The target is a HicB family antitoxin from a type II toxin-antitoxin system of a Chloroflexota bacterium, possibly a single domain of the full protein. In such systems, the antitoxin holds a partner toxin in check.

Target sequence: MIARTHLSPSEQLVLEELQAHPETRYQRSCPELNDLAREHGYTLQGLANALRPLVNKRYISEERVGRNIDFFYSPDGAGLTQPGQKRRFTVGFSSGEDGYIVASVPALPGCHSQGRTIEEARFNIREAMQGYLASLKFLGEPIPAEETVEQVEVSV

The binder is a nanobody of 126 residues, numbered sequentially along the chain rather than by an antibody scheme.

Starting design: QVQLVESGGGLVQAGGSLRLSCAVSGRIASGFVFGWFRQAPGKEREFVATIRWSNGSTLYADSVKGRFTISRDTAKNMVFLQMNSLKIEDTALYYCAVALYYSGPFASYSESYNYWGQGTQVTVSS

Structure prediction before any mutation:
């Protein structure tokens, strides 16, 4: 069994439930979640508390329906459903071995490329990002949102 | 979502052979790359071998070249590691892992891999 390293056991359990029933809308207090909690030794509240973190990490979606919030799994990842939509990601460039320039994308773990020049590395990382994102879409995994990045000056 | 389950580990005498299997569940894209890594107690995880799902191309760590063979069966969604001429130094927990996109020189880096199995223990005795 594969566990995702940045999800708690309850978060993993809830995500797997929602992924298995993408047509189902879950609420914090619904029979499906209560049954899941009983089956796995959780309280309903204990499992329901995993819903907000999963939304915040963009693994699942939410929708307000009156005074309630519905939670559900979206195969395309929330917010990436329009043709031609562009997403921006920060790319880091650093010196690699043998004179290569290494490019990496912090928001896409494992997405690396390289080139003999900065221009080549830039071209190659764009291609790698497209392939990586296509794999996420194929798997129905969410497209990560880029976190805030800033430069900080310090005296040394 | 991809799930990986390793099997086939065990105790074997030096010079012997063992075959590890990795059952892959879920959908597999042609661009996926599968790898075997190993970790001995107190050491960092070490690259062993990698195979690209689409065309079967492979890369091996120098320490296992000529002794280990990685392969895949696309009909059964399986990845294998045939380990021959085993040495005491091969003792480790062996992991199957998958990278969502193959990036040539980075296929040997554990950081390139997105999903990991739980591992299967290989113990080589003298």
């Amino acid at each position: 069994m594969i566990a995702r390293t940045h999800l708690s056991p309850s978060e993993q359990l809830v995500l797997e439930e929602l992924q298995a029933h993408p047509e189902t809308r879950y609420q914090r207090s619904c029979p499906e979640l209560n049954d899941l909690a009983r089956e796995h030794g959780y309280t309903l509240q204990g499992l329901a508390n995993a819903l907000r973190p999963l939304v915040n990490k963009r693994y699942i979606s939410e929708e307000r329906v009156g005074r309630n919030i519905d939670f559900f799994y979206s195969p395309d990842g929330a917010g990436l459903t329009q043709p031609g939509q562009k997403r921006r990601f920060t790319v880091g460039f650093s010196s690699g071995e043998d004179g290569y320039i290494v490019a990496s994308v912090p928001a896409l773990p494992g997405c690396h490329s390289q080139g003999r020049t900065i221009e080549e590395a830039r071209f190659n990382i764009r291609e790698a990002m497209q392939g990586y994102l296509a794999s996420l879409k194929f798997l129905g995994e969410p497209i990560p949102a880029e976190e805030t990045v800033e430069q900080v000056e310090v005296s040394v | 979502q991809v799930q990986l389950v390793e099997s086939g580990g065990g105790l074997v005498q030096a010079g012997g052979s063992l075959r590890l299997s990795c059952a892959v569940s879920g959908r597999i894209a042609s661009g996926f790359v599968f790898g075997w890594f190993r970790q001995a107690p107190g050491k960092e995880r070490e690259f062993v071998a990698t195979i690209r799902w689409s065309n079967g191309s492979t890369l091996y760590a120098d320490s296992v070249k000529g002794r280990f063979t990685i392969s895949r069966d696309t009909a059964k969604n399986m990845v294998f590691l045939q380990m021959n001429s085993l040495k005491i130094e091969d003792t480790a927990l062996y992991y199957c892992a998958v990278a969502l996109y193959y990036s040539g020189p980075f296929a040997s880096y554990s950081e390139s891999y997105n999903y990991w199995g739980q591992g299967t223990q290989v113990t080589v005795s003298s």

All structures and rankings here are computed; they express how good an interface is predicted to look, and no experiment stands behind them.

In the starting model, the nanobody sits across a helical surface and a neighboring strand of the target. From the first binding loop, binder Arg27 hydrogen-bonds to the backbone of target Phe138 and packs against its ring, Ala29 touches the same Phe138, and Phe32 rests on target Leu139, as does framework residue Val2. The long third loop does most of the remaining work. Its Leu100 packs on target Tyr132 and Leu136, with a backbone hydrogen bond to Ser135, and Tyr101 lies against Ala128, Gly131 and Tyr132. Further along, Pro105 packs on target Gln114, Phe106 covers Val102, His112, Ser113 and Gln114, and Asn114 hydrogen-bonds to Tyr132 and to the backbone of Pro109. Each variant below is compared with the best design so far, called the parent sequence.

The first variant combines A29S, S103N and N114V, and it is expected to be a stronger binder than the parent sequence, which it replaces. Ser29 keeps the packing on target Phe138. Ser103 had only grazed target His112 and Ser113, whereas Asn103 packs on His112 and hydrogen-bonds to both its side chain and its backbone. Val114 gives up both hydrogen bonds of Asn114 and sits only lightly near Pro109 and Tyr132. Binder Tyr101 also gains packing on Cys111 and a hydrogen bond to the backbone of His112. The new polar contacts around His112 may outweigh those lost at position 114, but the three replacements are not separated here.

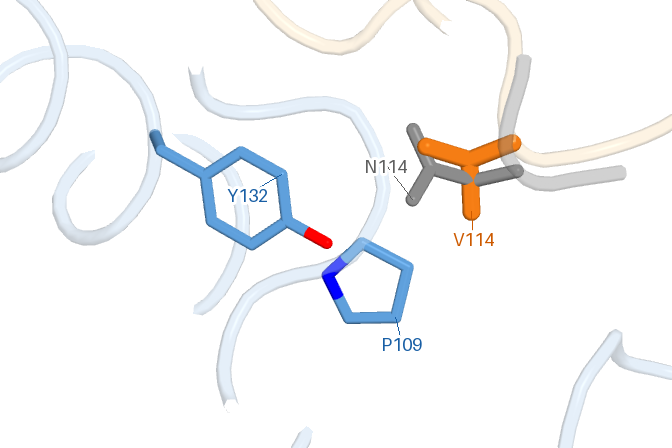
Close-up of N114V, with the old side chain in gray, the new one in orange, and target residues Pro109 and Tyr132 in blue. Dashes in these pictures mark polar contacts in a single prediction; the text counts only contacts that most of the models share.

Y101I is the only replacement in the next variant, which ranks far higher in the predictions and becomes the parent sequence. Tyr101 packed on target Cys111, Ala128, Gly131 and Tyr132; Ile101 keeps all four contacts and loses only the hydrogen bond to the backbone of His112. Elsewhere, Asn103 gains a hydrogen bond to the backbone of Gly110, and binder Tyr115 gains one to Glu141. A compact, greasy side chain probably suits this patch, where Ala128 and Gly131 are themselves small.

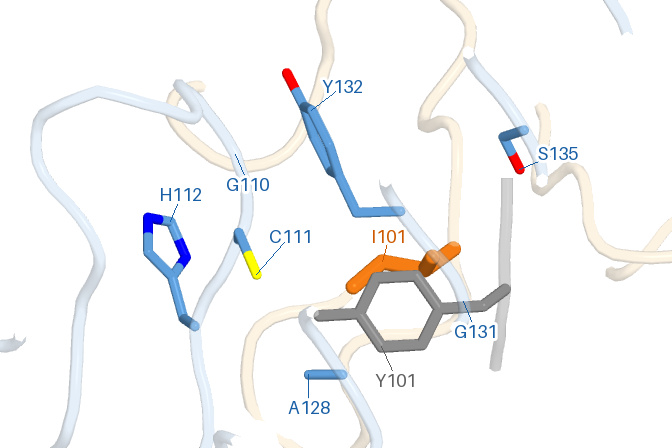
Close-up of Y101I beside target residues Gly110, Cys111, His112, Ala128, Gly131, Tyr132 and Ser135.

With F106Y and S112H together, the variant is expected to be a weaker binder, and the parent sequence stays. Phe106 had packed on target Val102, His112, Ser113 and Gln114; Tyr106 holds only His112 and Ser113. The binder's new His112 hydrogen-bonds to the backbone of target Gly110, where Ser112 had made only slight contact. That gain comes as Asn103 loses its own bond to the same backbone and Tyr115 loses Glu141. The likely reason for the drop is this net loss of contacts, though the pair cannot be divided.

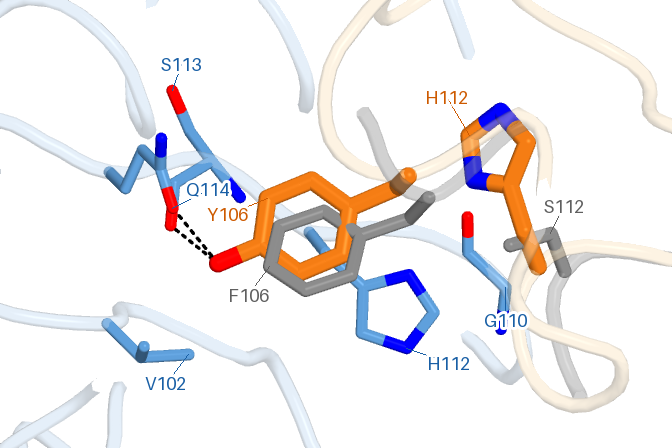
Close-up of F106Y and S112H near target residues Val102, Gly110, His112, Ser113 and Gln114.

Another variant pairs F106Y with V114S; it ranks far lower in the predictions, leaving the parent sequence in place. Tyr106 now packs on target His112 and Gln114 and hydrogen-bonds to Gln114, but it no longer covers Val102 or Ser113. Ser114 stays loosely near Pro109 and Tyr132, without the slight contact Val114 made with Arg4, and Pro105 loses its packing on Gln114. One added hydrogen bond apparently does not repay the lost packing, although either replacement could be responsible.

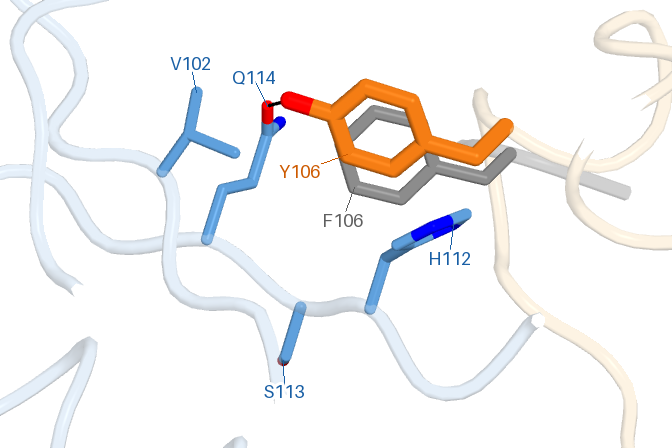
Close-up of F106Y with target residues Val102, His112, Ser113 and Gln114.

I101M, S112N and Y115Q are then introduced together, and the variant is expected to be a far weaker binder; the parent sequence is kept. Before the change, Ile101 packed on target Cys111, Ala128, Gly131 and Tyr132, Ser112 lay lightly against Gly110 and His112, and Tyr115 hydrogen-bonded to Glu141. The model finds no trustworthy placement for the altered nanobody, so there are no new contacts to read. Longer, more flexible Met101 may fit the small-residue patch less well, but the prediction does not show which replacement matters.

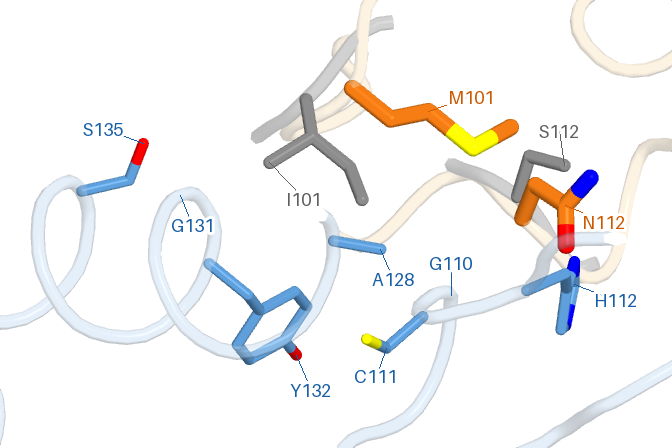
Close-up of I101M and S112N, laid onto the earlier design's pose, with target residues Gly110, Cys111, His112, Ala128, Gly131, Tyr132 and Ser135.

The variant carrying G104A and P105Y ranks higher in the predictions and becomes the parent sequence. Position 104 has no steady contact with the target before or after. Pro105 had packed only on target Gln114; Tyr105 keeps that contact, adds packing on Tyr100, and hydrogen-bonds to the backbone of Glu97. Val114 now packs properly on Tyr132. In exchange, Asn103 swaps its bonds to the backbones of Gly110 and His112 for one to Gln114, and Phe106 lets go of Gln114. The larger aromatic side chain at 105 plausibly helps by reaching more of the strand, though G104A came with it.

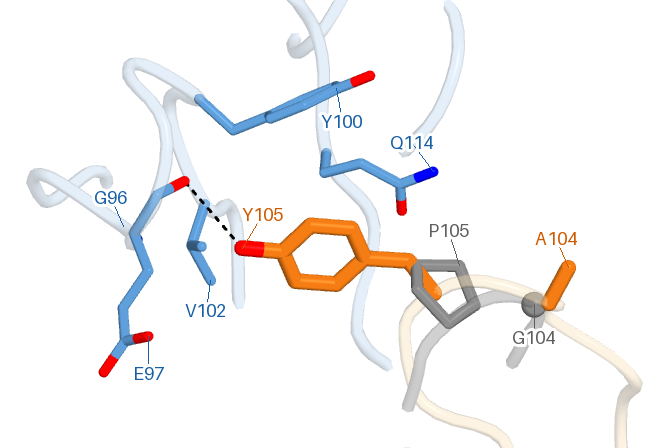
Close-up of P105Y and G104A near target residues Gly96, Glu97, Tyr100, Val102 and Gln114.

L100I, F106Y and Y113F form the next variant, which ranks far lower in the predictions, so the parent sequence remains. Ile100 reproduces the contacts of Leu100: packing on target Tyr132, Ser135 and Leu136, and the backbone hydrogen bond to Ser135. Tyr106 keeps Val102 and His112 but loses Ser113, while Phe113, at a position that had no steady contact, comes lightly near Ile2. Phe32 gains packing on Phe138, and Asn103 regains a bond to the backbone of His112. Against this, Ile101 loses Ala128 and Tyr105 loses its bond to the backbone of Glu97. These mixed changes do not fully explain so large a drop.

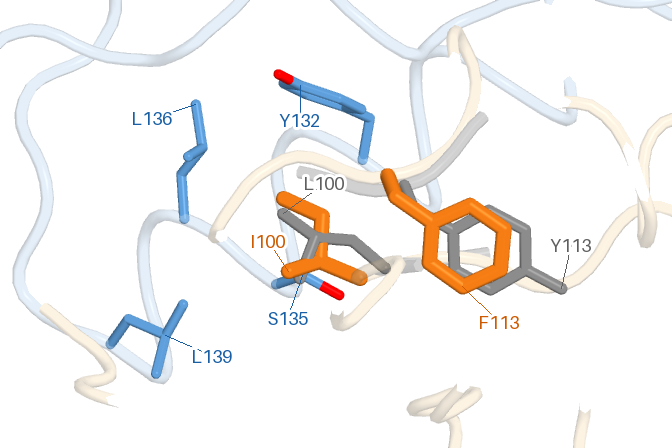
Close-up of L100I and Y113F with target residues Tyr132, Ser135, Leu136 and Leu139.

V114W stands alone in its variant and is expected to be a far weaker binder; the parent sequence is unchanged. Val114 packs on target Tyr132, but with Trp114 the model no longer settles on a reliable arrangement of the two chains. Since nothing else differs, the drop belongs to this replacement, and the much greater bulk of tryptophan is the likely cause.

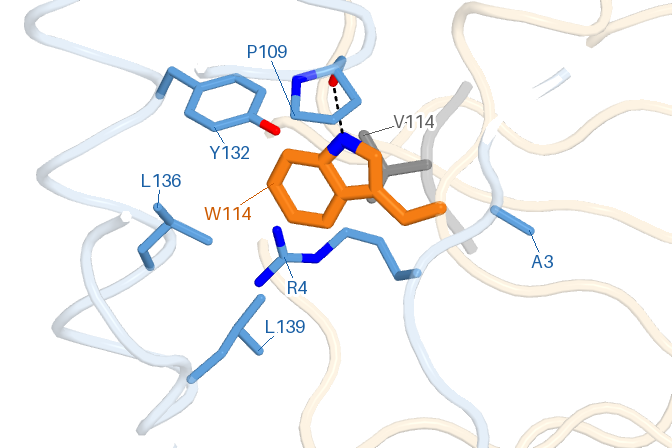
Close-up of V114W beside target residues Ala3, Arg4, Pro109, Tyr132, Leu136 and Leu139.

V114N, also made singly, is expected to be a weaker binder, and the parent sequence holds. Asn114 trades the packing of Val114 on target Tyr132 for hydrogen bonds to Tyr132 and to the backbone of Pro109, the same pair seen in the starting design. More hydrogen bonds thus accompany a lower predicted rank, which suggests that a small nonpolar side chain suits this spot better than a polar one.

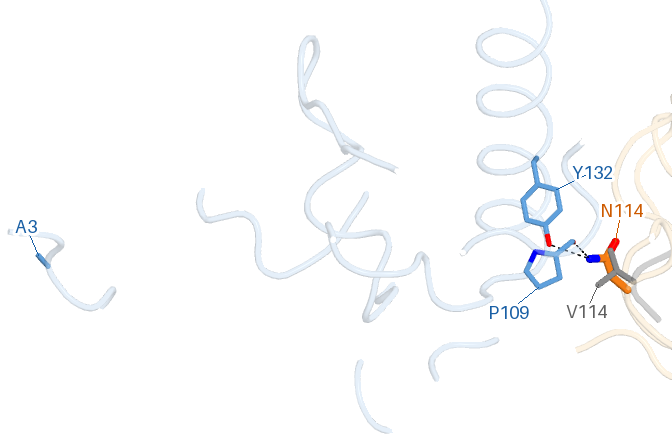
Close-up of V114N with target residues Ala3, Pro109 and Tyr132.

When F106L and Y115F are made together, the variant ranks far lower in the predictions and the parent sequence stands. Phe106 packs on target Val102, His112 and Ser113, and Tyr115 has slight contact with Ala3, Thr5, Leu139 and Glu141. The predicted complex loses its definition, so the new side chains cannot be assigned contacts. Losing the aromatic ring at 106 may contribute, but Y115F is not ruled out.

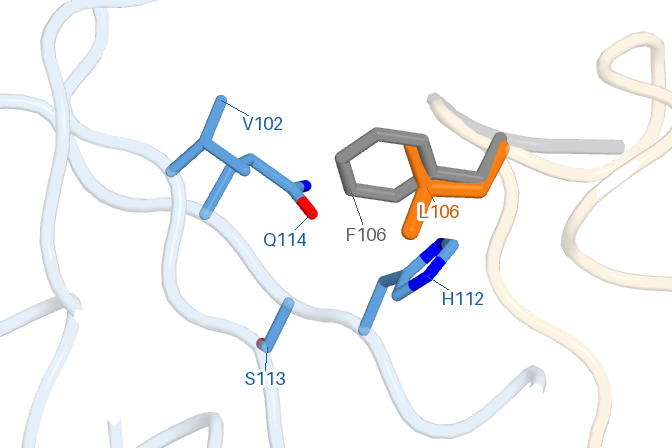
Close-up of F106L, laid onto the earlier design's pose, with target residues Val102, His112, Ser113 and Gln114.

N103Q, V114L and Y115E make up a variant that is expected to be a far weaker binder, and the parent sequence is retained. In the parent, Asn103 hydrogen-bonds to target Gln114, Val114 packs on Tyr132, and Tyr115 lies loosely near Glu141 and its neighbors. No dependable pose emerges after the change. A negative charge at 115 close to target Glu141 would be expected to repel it, yet the other two replacements may matter as much.

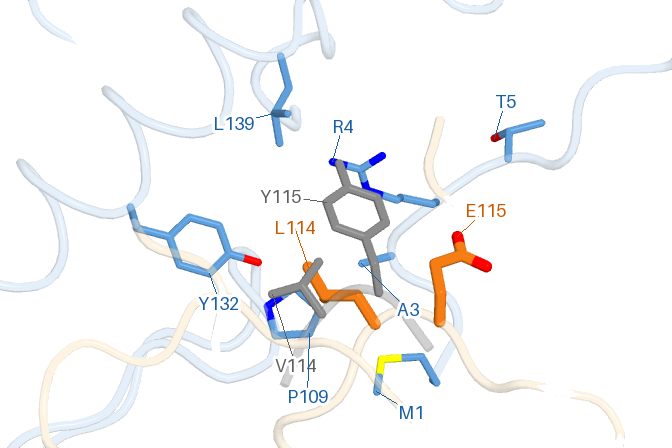
Close-up of V114L and Y115E near target residues Met1, Ala3, Arg4, Thr5, Pro109, Tyr132 and Leu139.

The variant with R27F, S29I and N103S ranks far lower in the predictions, and the parent sequence does not change. Arg27 hydrogen-bonds to the backbone of target Phe138 and packs on its ring, Ser29 packs on the same residue, and Asn103 bonds to Gln114. The model cannot place the new combination with confidence. Phenylalanine's side chain cannot replace the hydrogen bond from Arg27, a plausible part of the loss, but the three effects remain entangled.

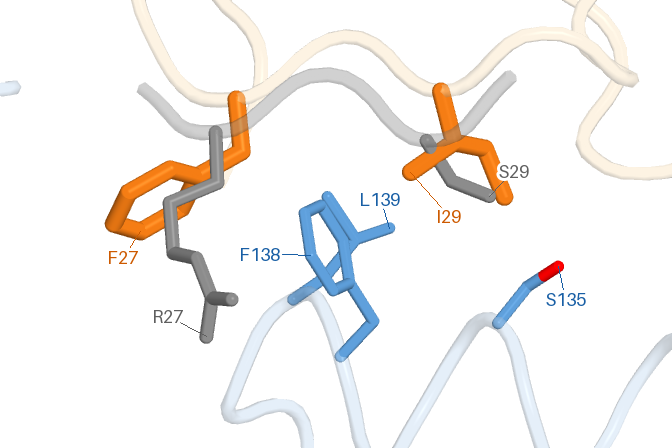
Close-up of R27F and S29I with target residues Ser135, Phe138 and Leu139.

S110D, V114P and Y115K come next as one variant, expected to be a far weaker binder, so the parent sequence is kept. Ser110 has no steady contact with the target, Val114 packs on Tyr132, and Tyr115 skims Ala3, Thr5, Leu139 and Glu141. Lys115 brings a positive charge near target Glu141, which might look favorable, but the predicted binding pose becomes unreliable. The contacts do not reveal which replacement is at fault.

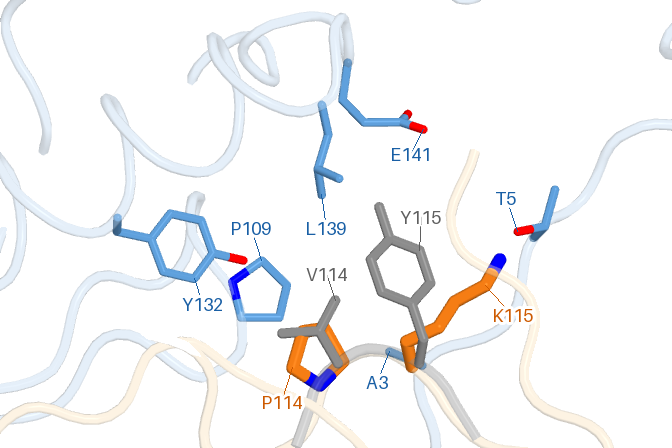
Close-up of V114P and Y115K, laid onto the earlier design's pose, with target residues Ala3, Thr5, Pro109, Tyr132, Leu139 and Glu141.

L100F and N103F together give a variant that ranks far lower in the predictions; the parent sequence stays. Phe100 still packs on target Tyr132 and Ser135 but exchanges Leu136 for Leu139, and the backbone hydrogen bond to Ser135 disappears. Phe103 gives up the bond to Gln114 and packs on Ser113, Asn124 and Ala128. Around them, Ile101 loses Ala128 and Gly131, and Tyr105 loses Tyr100. Two bulky rings probably disturb their neighbors in the loop, though their separate shares are unknown.

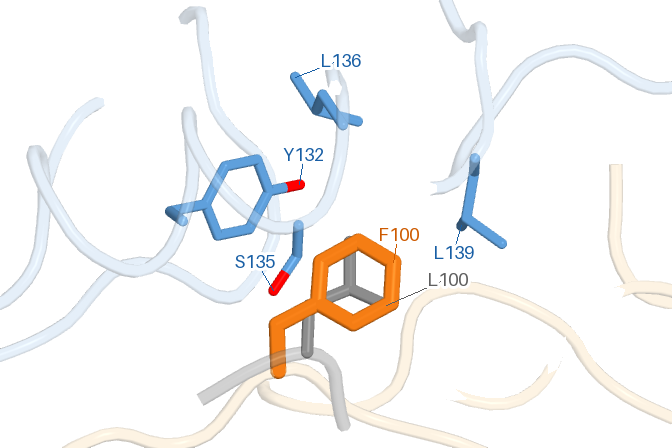
Close-up of L100F beside target residues Tyr132, Ser135, Leu136 and Leu139.

In another variant, I101L, N103S and Y115G are combined, and it is expected to be a far weaker binder than the parent sequence. Ile101 packs on target Ala128, Gly131 and Tyr132, Asn103 hydrogen-bonds to Gln114, and Tyr115 adds its light contacts near Glu141. The model gives no credible placement after the change. Ser103 and Gly115 are both smaller than what they replace and may leave contacts unfilled, but the cause cannot be isolated.

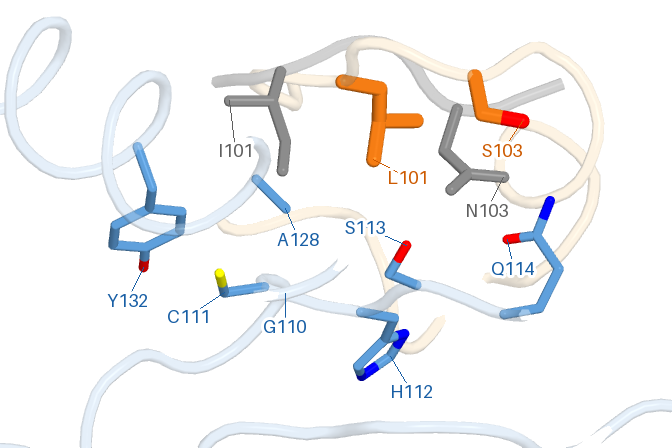
Close-up of I101L and N103S, laid onto the earlier design's pose, with target residues Gly110, Cys111, His112, Ser113, Gln114, Ala128 and Tyr132.

The best design overall is therefore the one that gained G104A and P105Y on top of A29S, Y101I, S103N and N114V. It ranks far higher than the starting design in the predictions, and its modelled interface is confident.

Final design: QVQLVESGGGLVQAGGSLRLSCAVSGRISSGFVFGWFRQAPGKEREFVATIRWSNGSTLYADSVKGRFTISRDTAKNMVFLQMNSLKIEDTALYYCAVALIYNAYFASYSESYVYWGQGTQVTVSS

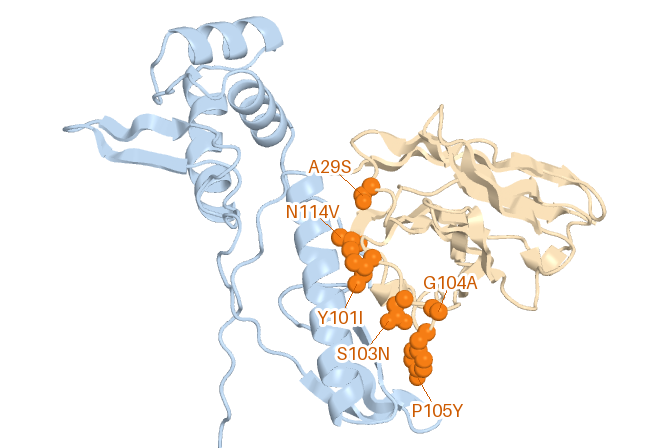
The whole final complex, with the target in pale blue, the binder in pale orange, and the side chains that differ from the starting design as orange spheres.

For this target, the predictions favor a third loop that lays nonpolar side chains on the helical surface and aromatic ones on the strand beside it. The clearest lesson is at binder position 101, where isoleucine alone brings a large predicted gain over tyrosine against target Ala128, Gly131 and Tyr132; methionine and leucine appear only in combinations that fail. Position 114, facing Tyr132, favors valine: asparagine is predicted to be worse and tryptophan far worse, each tested singly, while serine, leucine and proline fare badly only in company.

Along the strand, the predictions favor phenylalanine at 106, over Val102, His112 and Ser113. Tyrosine there falls short in three different combinations and leucine in one, though never alone. Tyrosine at 105 is favored for its reach to Glu97, Tyr100 and Gln114, with the caveat that it arrived alongside G104A. Asparagine at 103 offers a polar partner for Gln114; glutamine, serine and phenylalanine there all belong to losing combinations.

Leu100, packed on Tyr132, Ser135 and Leu136, and Arg27, bonded to the backbone of Phe138, look worth keeping, although their replacements were never tested singly. The same caution applies to Tyr115, where five different substitutes all sit in variants predicted to be far weaker. Overall, the predictions advise against adding bulk at 114, and against trading good packing for an extra hydrogen bond there. They also suggest changing one contact position at a time, since most of the losses here cannot be traced to a single residue.